The starting design was a 72-residue helical minibinder that lay with its first two helices against its target, a methylated-DNA-[protein]-cysteine S-methyltransferase DNA binding domain-containing protein from Actinomycetes. All structures here were modeled, so every effect on binding is a prediction rather than a measurement.

Target sequence: MPSAEFVEAVLDVVERIPAGRVMTYGDVGIAIGSEAPRAVGRVMALYGHAVPWWRVVPASGLPPQGHARLAHPHYVEEGTPLRHVESPERYRIALSTARLPYTHEIYAKIAL

Starting binder sequence: SDAARRREMRRAIRLYLRARDAFRARLRASGLAGDPRARRRFRRFVDEFERLFRAGPPDAEDEALRILRRYQ

A model of the two together, with the target as the first chain:
Amino acid sequence: MPSAEFVEAVLDVVERIPAGRVMTYGDVGIAIGSEAPRAVGRVMALYGHAVPWWRVVPASGLPPQGHARLAHPHYVEEGTPLRHVESPERYRIALSTARLPYTHEIYAKIAL
Amino acid sequence: SDAARRREMRRAIRLYLRARDAFRARLRASGLAGDPRARRRFRRFVDEFERLFRAGPPDAEDEALRILRRYQ
């Protein structure tokens, strides 16, 4: 059972991801000072409805597992760069372009 | 709007996390943290909220408050 502090930290980071950009589960962990991408994934599975959940993706660049179709209109609306688009259920996020760089202020709390 | 629904869900999650911690603190203070009946009641409390969050209803904060009243 993840702590209230950890849950809130994950949700706070995800709320701050700009439209059109993404972070990996590992990136979220880095932003909150933790190396626990599986724990981040559990928080997203339980509480993801409260945040722009489609902006957190696997490091593979695949859309969130089992939710590719549901996420797709969000990416189109937000201008998130996609690759290999065959259908709303079969595409990849263009991580080289879409991934939020580590210089972004979302990572600033680690430096403090 | 979708953003408004997400904010309401976020408020429901905050209510839950605070109540969950308070629930656990009360059990420890009462010497009931290891009591099987108390642990089953706590598990039911958690299960009700997890179902709420999975469903994602538009009135999530009101639903959360209804659950909390049952566990006062």
């Amino acid at each position: 059972m993840p702590s209230a502090e950890f849950v809130e930290a994950v949700l706070d980071v995800v709320e701050r991801i700009p439209a059109g950009r993404v972070m990996t589960y590992g990136d979220v962990g880095i932003a909150i000072g933790s190396e626990a991408p599986r724990a981040v994934g559990r928080v997203m599975a339980l509480y993801g409805h409260a945040v722009p959940w489609w902006r957190v993706v696997p490091a593979s660049g695949l859309p969130p597992q089992g939710h590719a179709r549901l996420a797709h209109p969000h990416y189109v609306e937000e201008g998130t760069p996609l690759r290999h688009v065959e259908s709303p259920e079969r595409y990849r996020i263009a991580l080289s372009t879409a991934r939020l760089p580590y210089t972004h202020e979302i990572y600033a709390k680690i430096a403090l | 709007s979708d953003a408004a629904r997400r904010r309401e869900m976020r408020r429901a999650i905050r209510l839950y996390l605070r109540a969950r911690d308070a629930f656990r603190a009360r059990l420890r203070a009462s010497g009931l943290a290891g009591d099987p009946r108390a642990r089953r009641r706590f598990r039911r409390f958690v299960d009700e909220f997890e179902r709420l969050f999975r469903a994602g209803p538009p009135d999530a904060e009101d639903e959360a408050l209804r659950i909390l009243r049952r566990y006062q």

Helix 1 supplied most of the interface. Its Arg6 and Met9 rested on the target around Ala50, Arg10 and Arg14 paired with an acidic target helix, Ile13 and Leu17 covered nonpolar side chains, and Arg20 reached the target's N-terminus. From helix 2, Phe42 and Val46 met target Met1, while Glu50, Phe53 and Arg54 met target Leu46, Tyr47 and His49, respectively.

The first candidate changed binder Leu17 to Asp, in helix 1, and ranked lower. Leucine had rested against target Ala4 and Val7, whereas the aspartate version could not be placed reliably. Burying a carboxylate on that nonpolar patch would probably cost hydration with little in return.

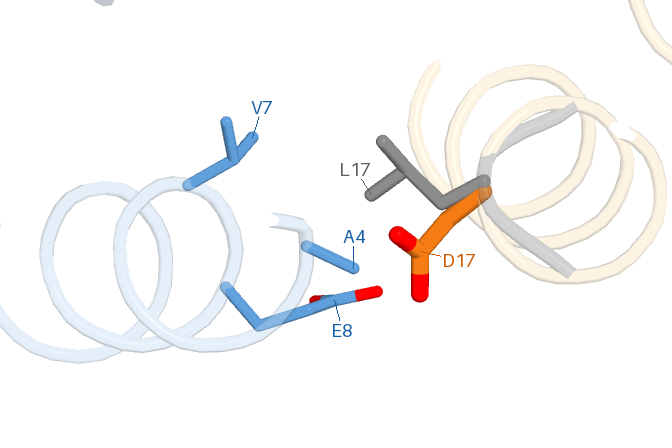
Binder Leu17 to Asp, overlaid on the earlier pose by target Ala4, Val7 and Glu8, with the old side chain gray, the new one orange and target residues blue. Here and below, any dashes link polar atoms that lie close in one sampled model; only those that persist from model to model count as bonds in the text.

Changing Arg10 to Tyr, in the same helix, was predicted to destabilize the complex severely. Arginine had formed salt bridges with target Glu8, Asp12 and Glu15 and lain against Leu11 and Ala50. Tyrosine gave no dependable binding arrangement, most likely because a neutral ring cannot balance a cluster of acids.

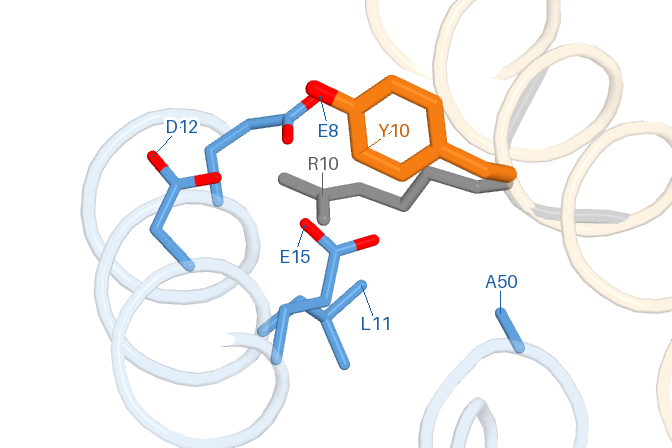
Binder Arg10 to Tyr, overlaid on the earlier pose by target Glu8, Leu11, Asp12, Glu15 and Ala50.

With Glu63 to Gln, in helix 3, computed binding went up sharply, and this candidate became the working design. Neither side chain kept a consistent contact with the target, although binder Arg54 now leaned on target Leu46. Removing a negative charge may suit an acidic partner, but the contacts alone do not explain so large a gain.

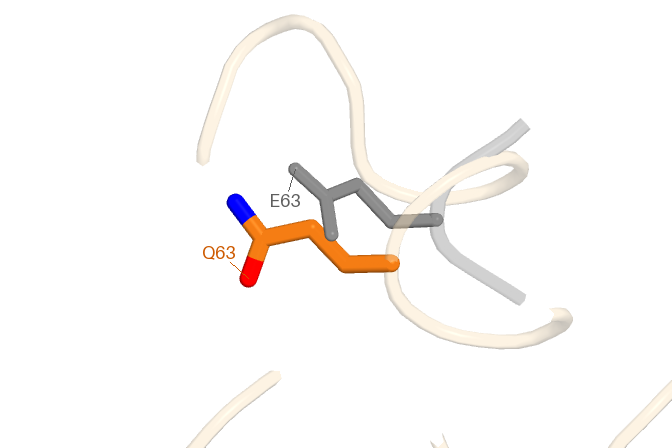
Binder Glu63 to Gln, with no target residue near enough to draw.

Arg51 to Ala, in helix 2, left the ranking about where it was. Neither residue engaged the target steadily. Elsewhere, binder Phe42 lost its contact with target Met1 and binder Arg54 its contact with target Leu46, apparently at little cost. The working design kept Arg51.

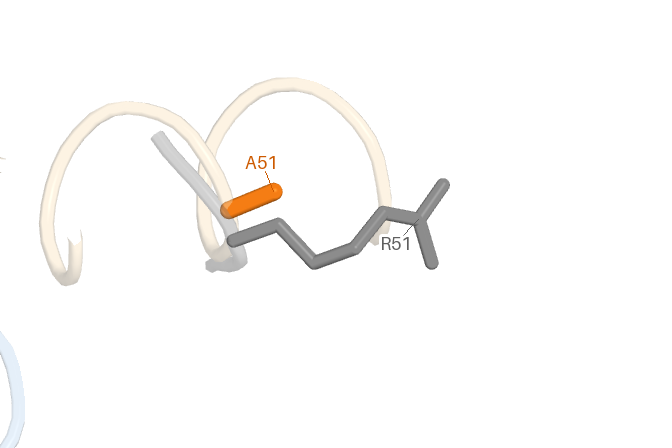
Binder Arg51 to Ala, with no target residue within drawing range.

The next candidate, Arg6 to Ile near the start of helix 1, came out far behind in the prediction. Arginine had lain across target Ala50 and Val51, and with isoleucine the binder's placement became uncertain. Although those partners are nonpolar, a short, branched hydrocarbon seemed a poor substitute for a long chain with a charged tip.

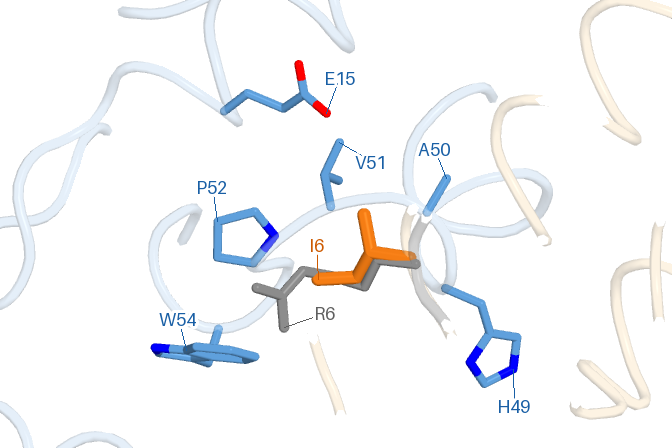
Binder Arg6 to Ile, overlaid on the earlier pose by target Glu15, Ala50, Val51 and Trp54.

Glu50 to Ile, in helix 2, made little difference to computed binding and was not kept. Both side chains sat against target Leu46, though binder Arg54 lost its contact with that leucine. Glutamate's methylene groups may already have provided the nonpolar surface this spot could use.

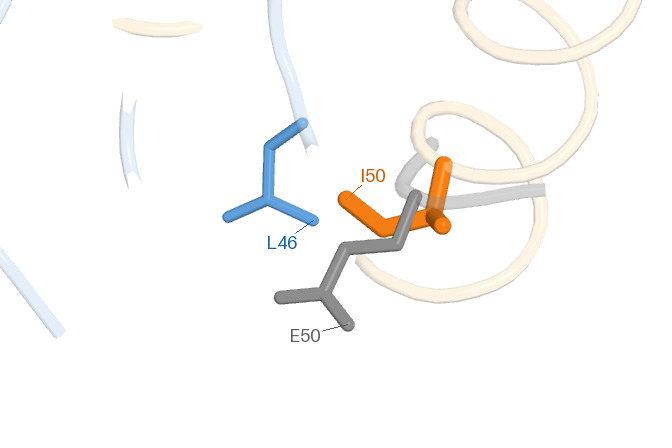
Binder Glu50 to Ile beside target Leu46.

Changing Arg6 to Ser sent computed binding steeply down. No trustworthy pose emerged to replace the one in which arginine covered target Ala50 and Val51. Serine is polar but probably too short to span that surface, and it also favors helices less than arginine does.

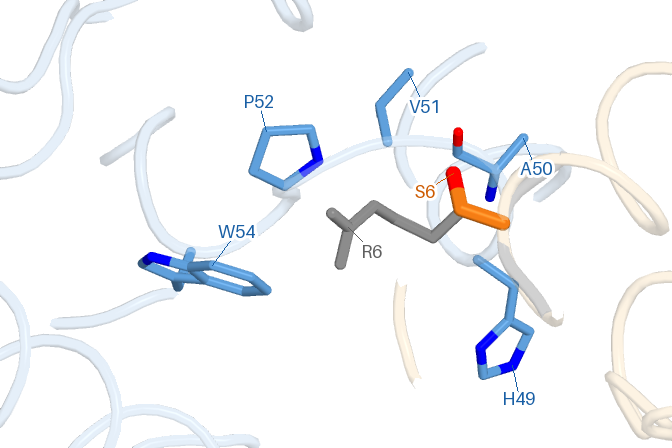
Binder Arg6 to Ser, overlaid on the earlier pose by target Ala50, Val51 and Pro52.

Arg6 to Gln ranked lower than the working design. Glutamine preserved the contacts with target Ala50 and Val51 and added a hydrogen bond to the Val51 backbone. Its flexible, polar chain may explain why the loss was milder than with isoleucine or serine, while the remaining deficit suggests that arginine's charge or reach mattered.

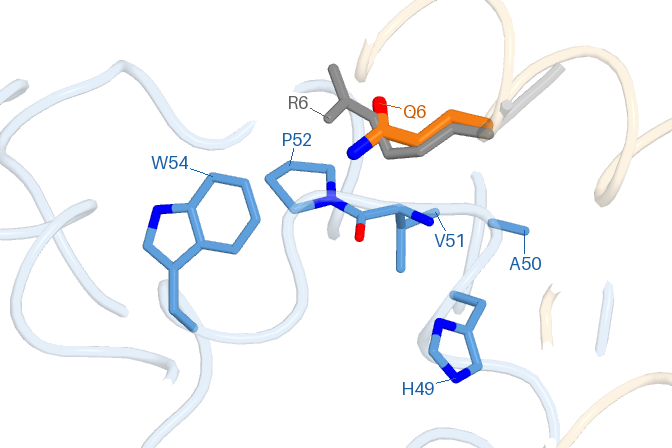
Binder Arg6 to Gln beside target His49, Ala50, Val51 and Pro52.

The candidate carrying Arg6 to Phe was predicted to bind much worse. The ring still met target Ala50 and Val51 and extended to Pro52 and Trp54. Touching more of the target did not help, perhaps because the extra nonpolar contact could not repay the loss of a flexible, positively charged side chain.

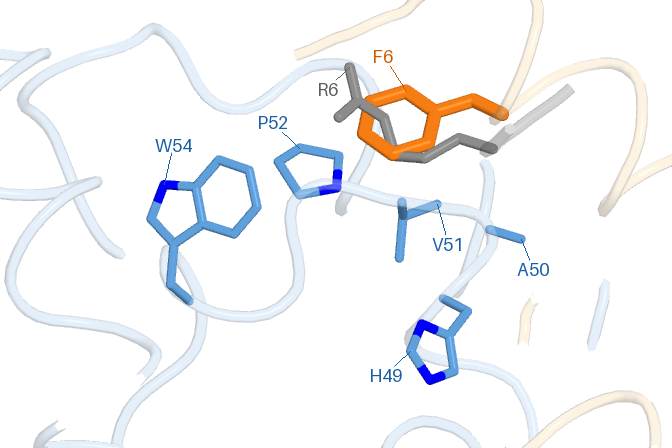
Binder Arg6 to Phe beside target Ala50, Val51, Pro52 and Trp54.

Ile13 to Val, midway along helix 1, was predicted to stabilize the complex and joined Gln63 in the working design. Isoleucine had touched target Leu11 and Tyr47. Valine, one carbon smaller, kept only Tyr47, and binder Tyr16 now settled against that same ring. The trimmed side chain may have let the helix seat more comfortably.

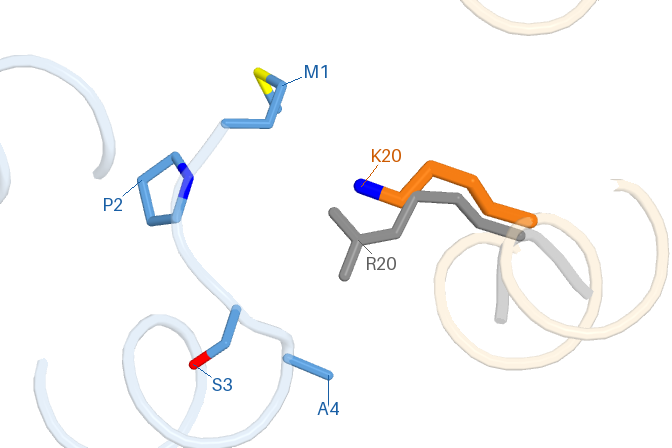
Binder Arg20 to Lys, overlaid on the earlier pose by target Met1, Pro2, Ser3 and Ala4.

Just before that valine was tried, while the working design still carried Ile13, came Arg20 to Lys in helix 1, which ranked far lower. Arginine had lain against target Met1 and hydrogen-bonded to the backbone of Pro2, but the lysine version found no reliable placement. Since both are positive, the flat guanidinium group and its hydrogen-bonding geometry probably mattered more than charge. The design that went on to take Val13 therefore kept Arg20.

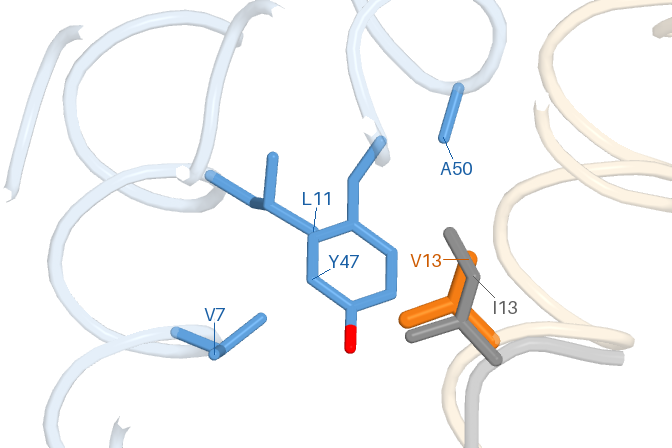
Binder Ile13 to Val beside target Val7, Leu11, Tyr47 and Ala50.

Against the working design with Val13, Leu17 to Trp came out behind in the prediction. Leucine had fitted against target Ala4, Val7 and Glu8. The binder now adopted a different pose, with tryptophan hydrogen-bonding to the backbone of target Tyr102 and lying among C-terminal residues including Thr103, Tyr107 and Ile110. The indole was plausibly too bulky for the original site.

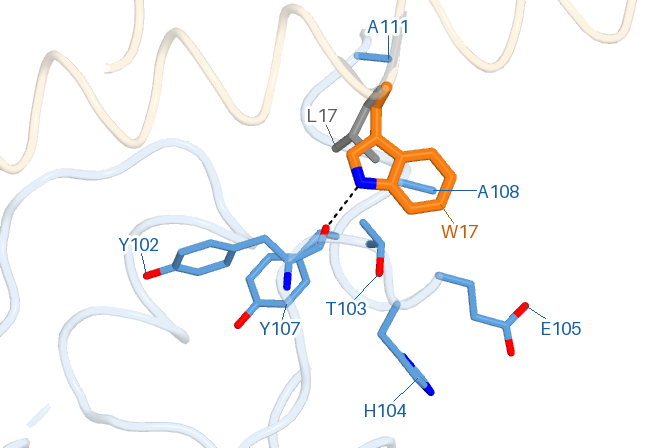
Binder Leu17 to Trp, with the old binder overlaid on the new pose by target Tyr102, Thr103, His104 and Tyr107.

Computed binding fell heavily with Arg6 to Trp. In the working design, arginine touched target Pro52 as well as Ala50 and Val51, whereas the tryptophan candidate had no convincing position on the target. As with phenylalanine, a rigid aromatic group seemed unable to stand in for arginine.

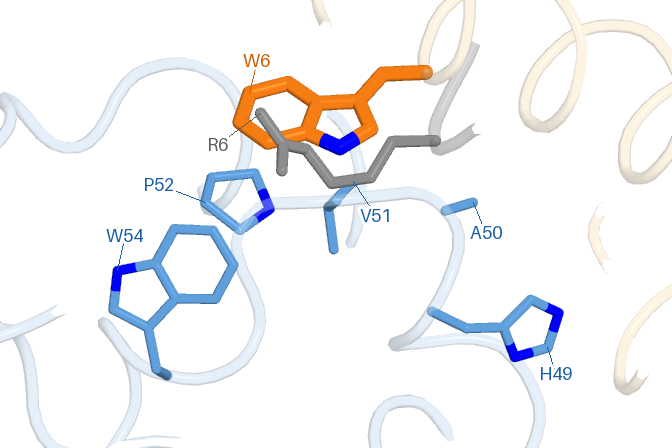
Binder Arg6 to Trp beside target Ala50, Val51, Pro52 and Trp54.

Leu17 to Phe was predicted to bind far worse. The contacts with target Ala4, Val7 and Glu8 gave way to a different pose, with the ring against target Thr103, Tyr107 and Ala108. Together with the aspartate and tryptophan results, this suggests that the original patch needed a nonpolar side chain of moderate size.

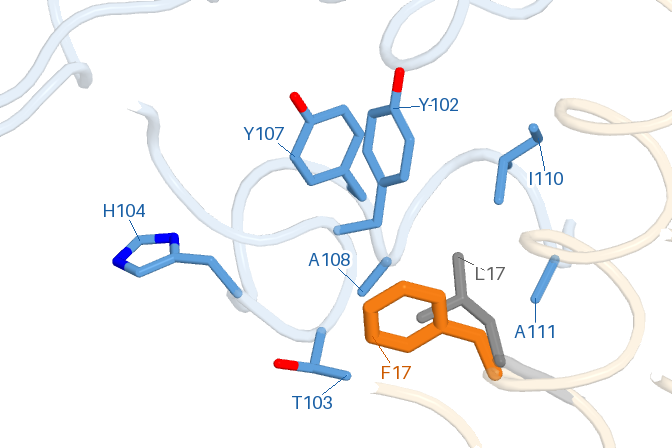
Binder Leu17 to Phe, with the old binder overlaid on the new pose by target Thr103, Tyr107 and Ala108.

Met9 to Gly, in helix 1, ranked higher and was carried into the working design. Methionine had covered target His49 and Ala50, while glycine only grazed Ala50. Removing the side chain may have relieved crowding, but the contacts do not account for the gain, and glycine usually makes a helix less stable.

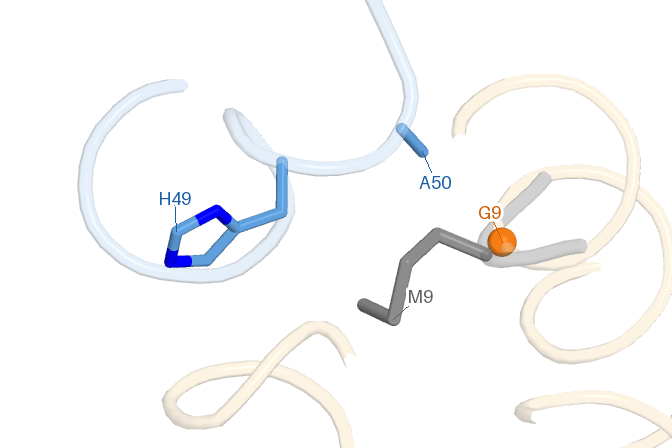
Binder Met9 to Gly beside target His49 and Ala50.

Arg6 to Pro was predicted to destabilize the complex greatly. Where arginine had rested on target Ala50, Val51 and Pro52, proline left the binding arrangement unresolved. It lacks arginine's reach and charge, and without a backbone amide hydrogen it may also have disturbed helix 1.

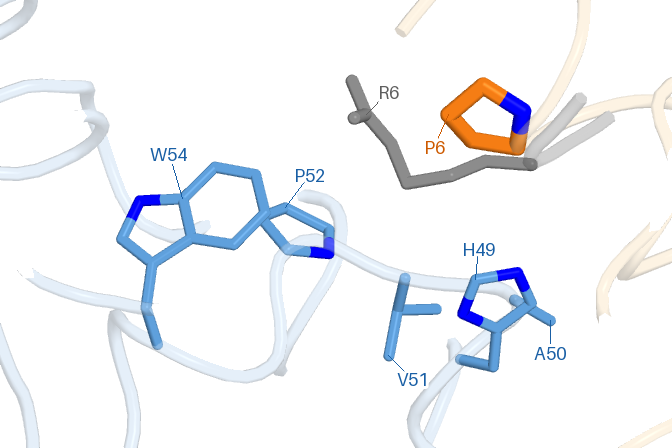
Binder Arg6 to Pro beside target His49, Ala50, Val51 and Pro52.

Asp2 to Glu, at the tip of helix 1, came out about level in the prediction and was not adopted. Both residues only brushed target His74, so lengthening the side chain at the same charge presumably altered little.

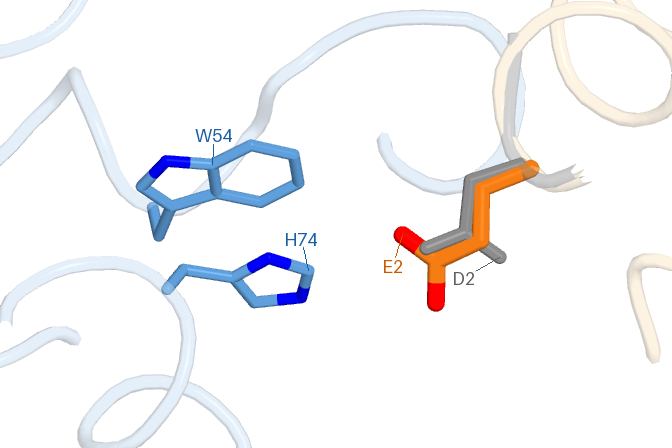
Binder Asp2 to Glu near target Trp54 and His74.

The best design overall combined Glu63 to Gln, Ile13 to Val and Met9 to Gly. It ranked far higher than the start, and its interface was predicted with confidence.

Final binder sequence: SDAARRREGRRAVRLYLRARDAFRARLRASGLAGDPRARRRFRRFVDEFERLFRAGPPDAEDQALRILRRYQ

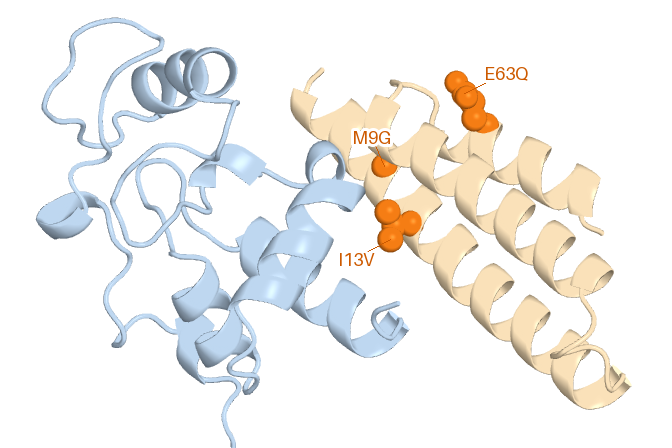
The whole final complex, with the target pale blue, the binder pale orange and the side chains that differ from the start as orange spheres.

Against this target, the predictions favor a binder helix that combines arginines with modest aliphatic side chains. Binder Arg10 pairs with target Glu8, Asp12 and Glu15, supported by binder Arg14 at Glu8. Binder Arg6 lies over target Ala50 to Pro52 and outranked every replacement tried, while binder Arg20 holds target Met1 and Pro2 in a way lysine did not reproduce. Between them, the models prefer leucine at position 17, valine over isoleucine at 13 and glycine over methionine at 9. Binder Tyr16 and Phe53 join Val13 on target Tyr47, and helix 2 also covers target Met1 and Leu46, with either glutamate or isoleucine tolerated at position 50. Away from the interface, glutamine is favored over glutamate at 63. The predictions argue against replacing the arginines at 6, 10 and 20, putting an acid or an aromatic ring at 17, or adding bulk simply to touch more of the target.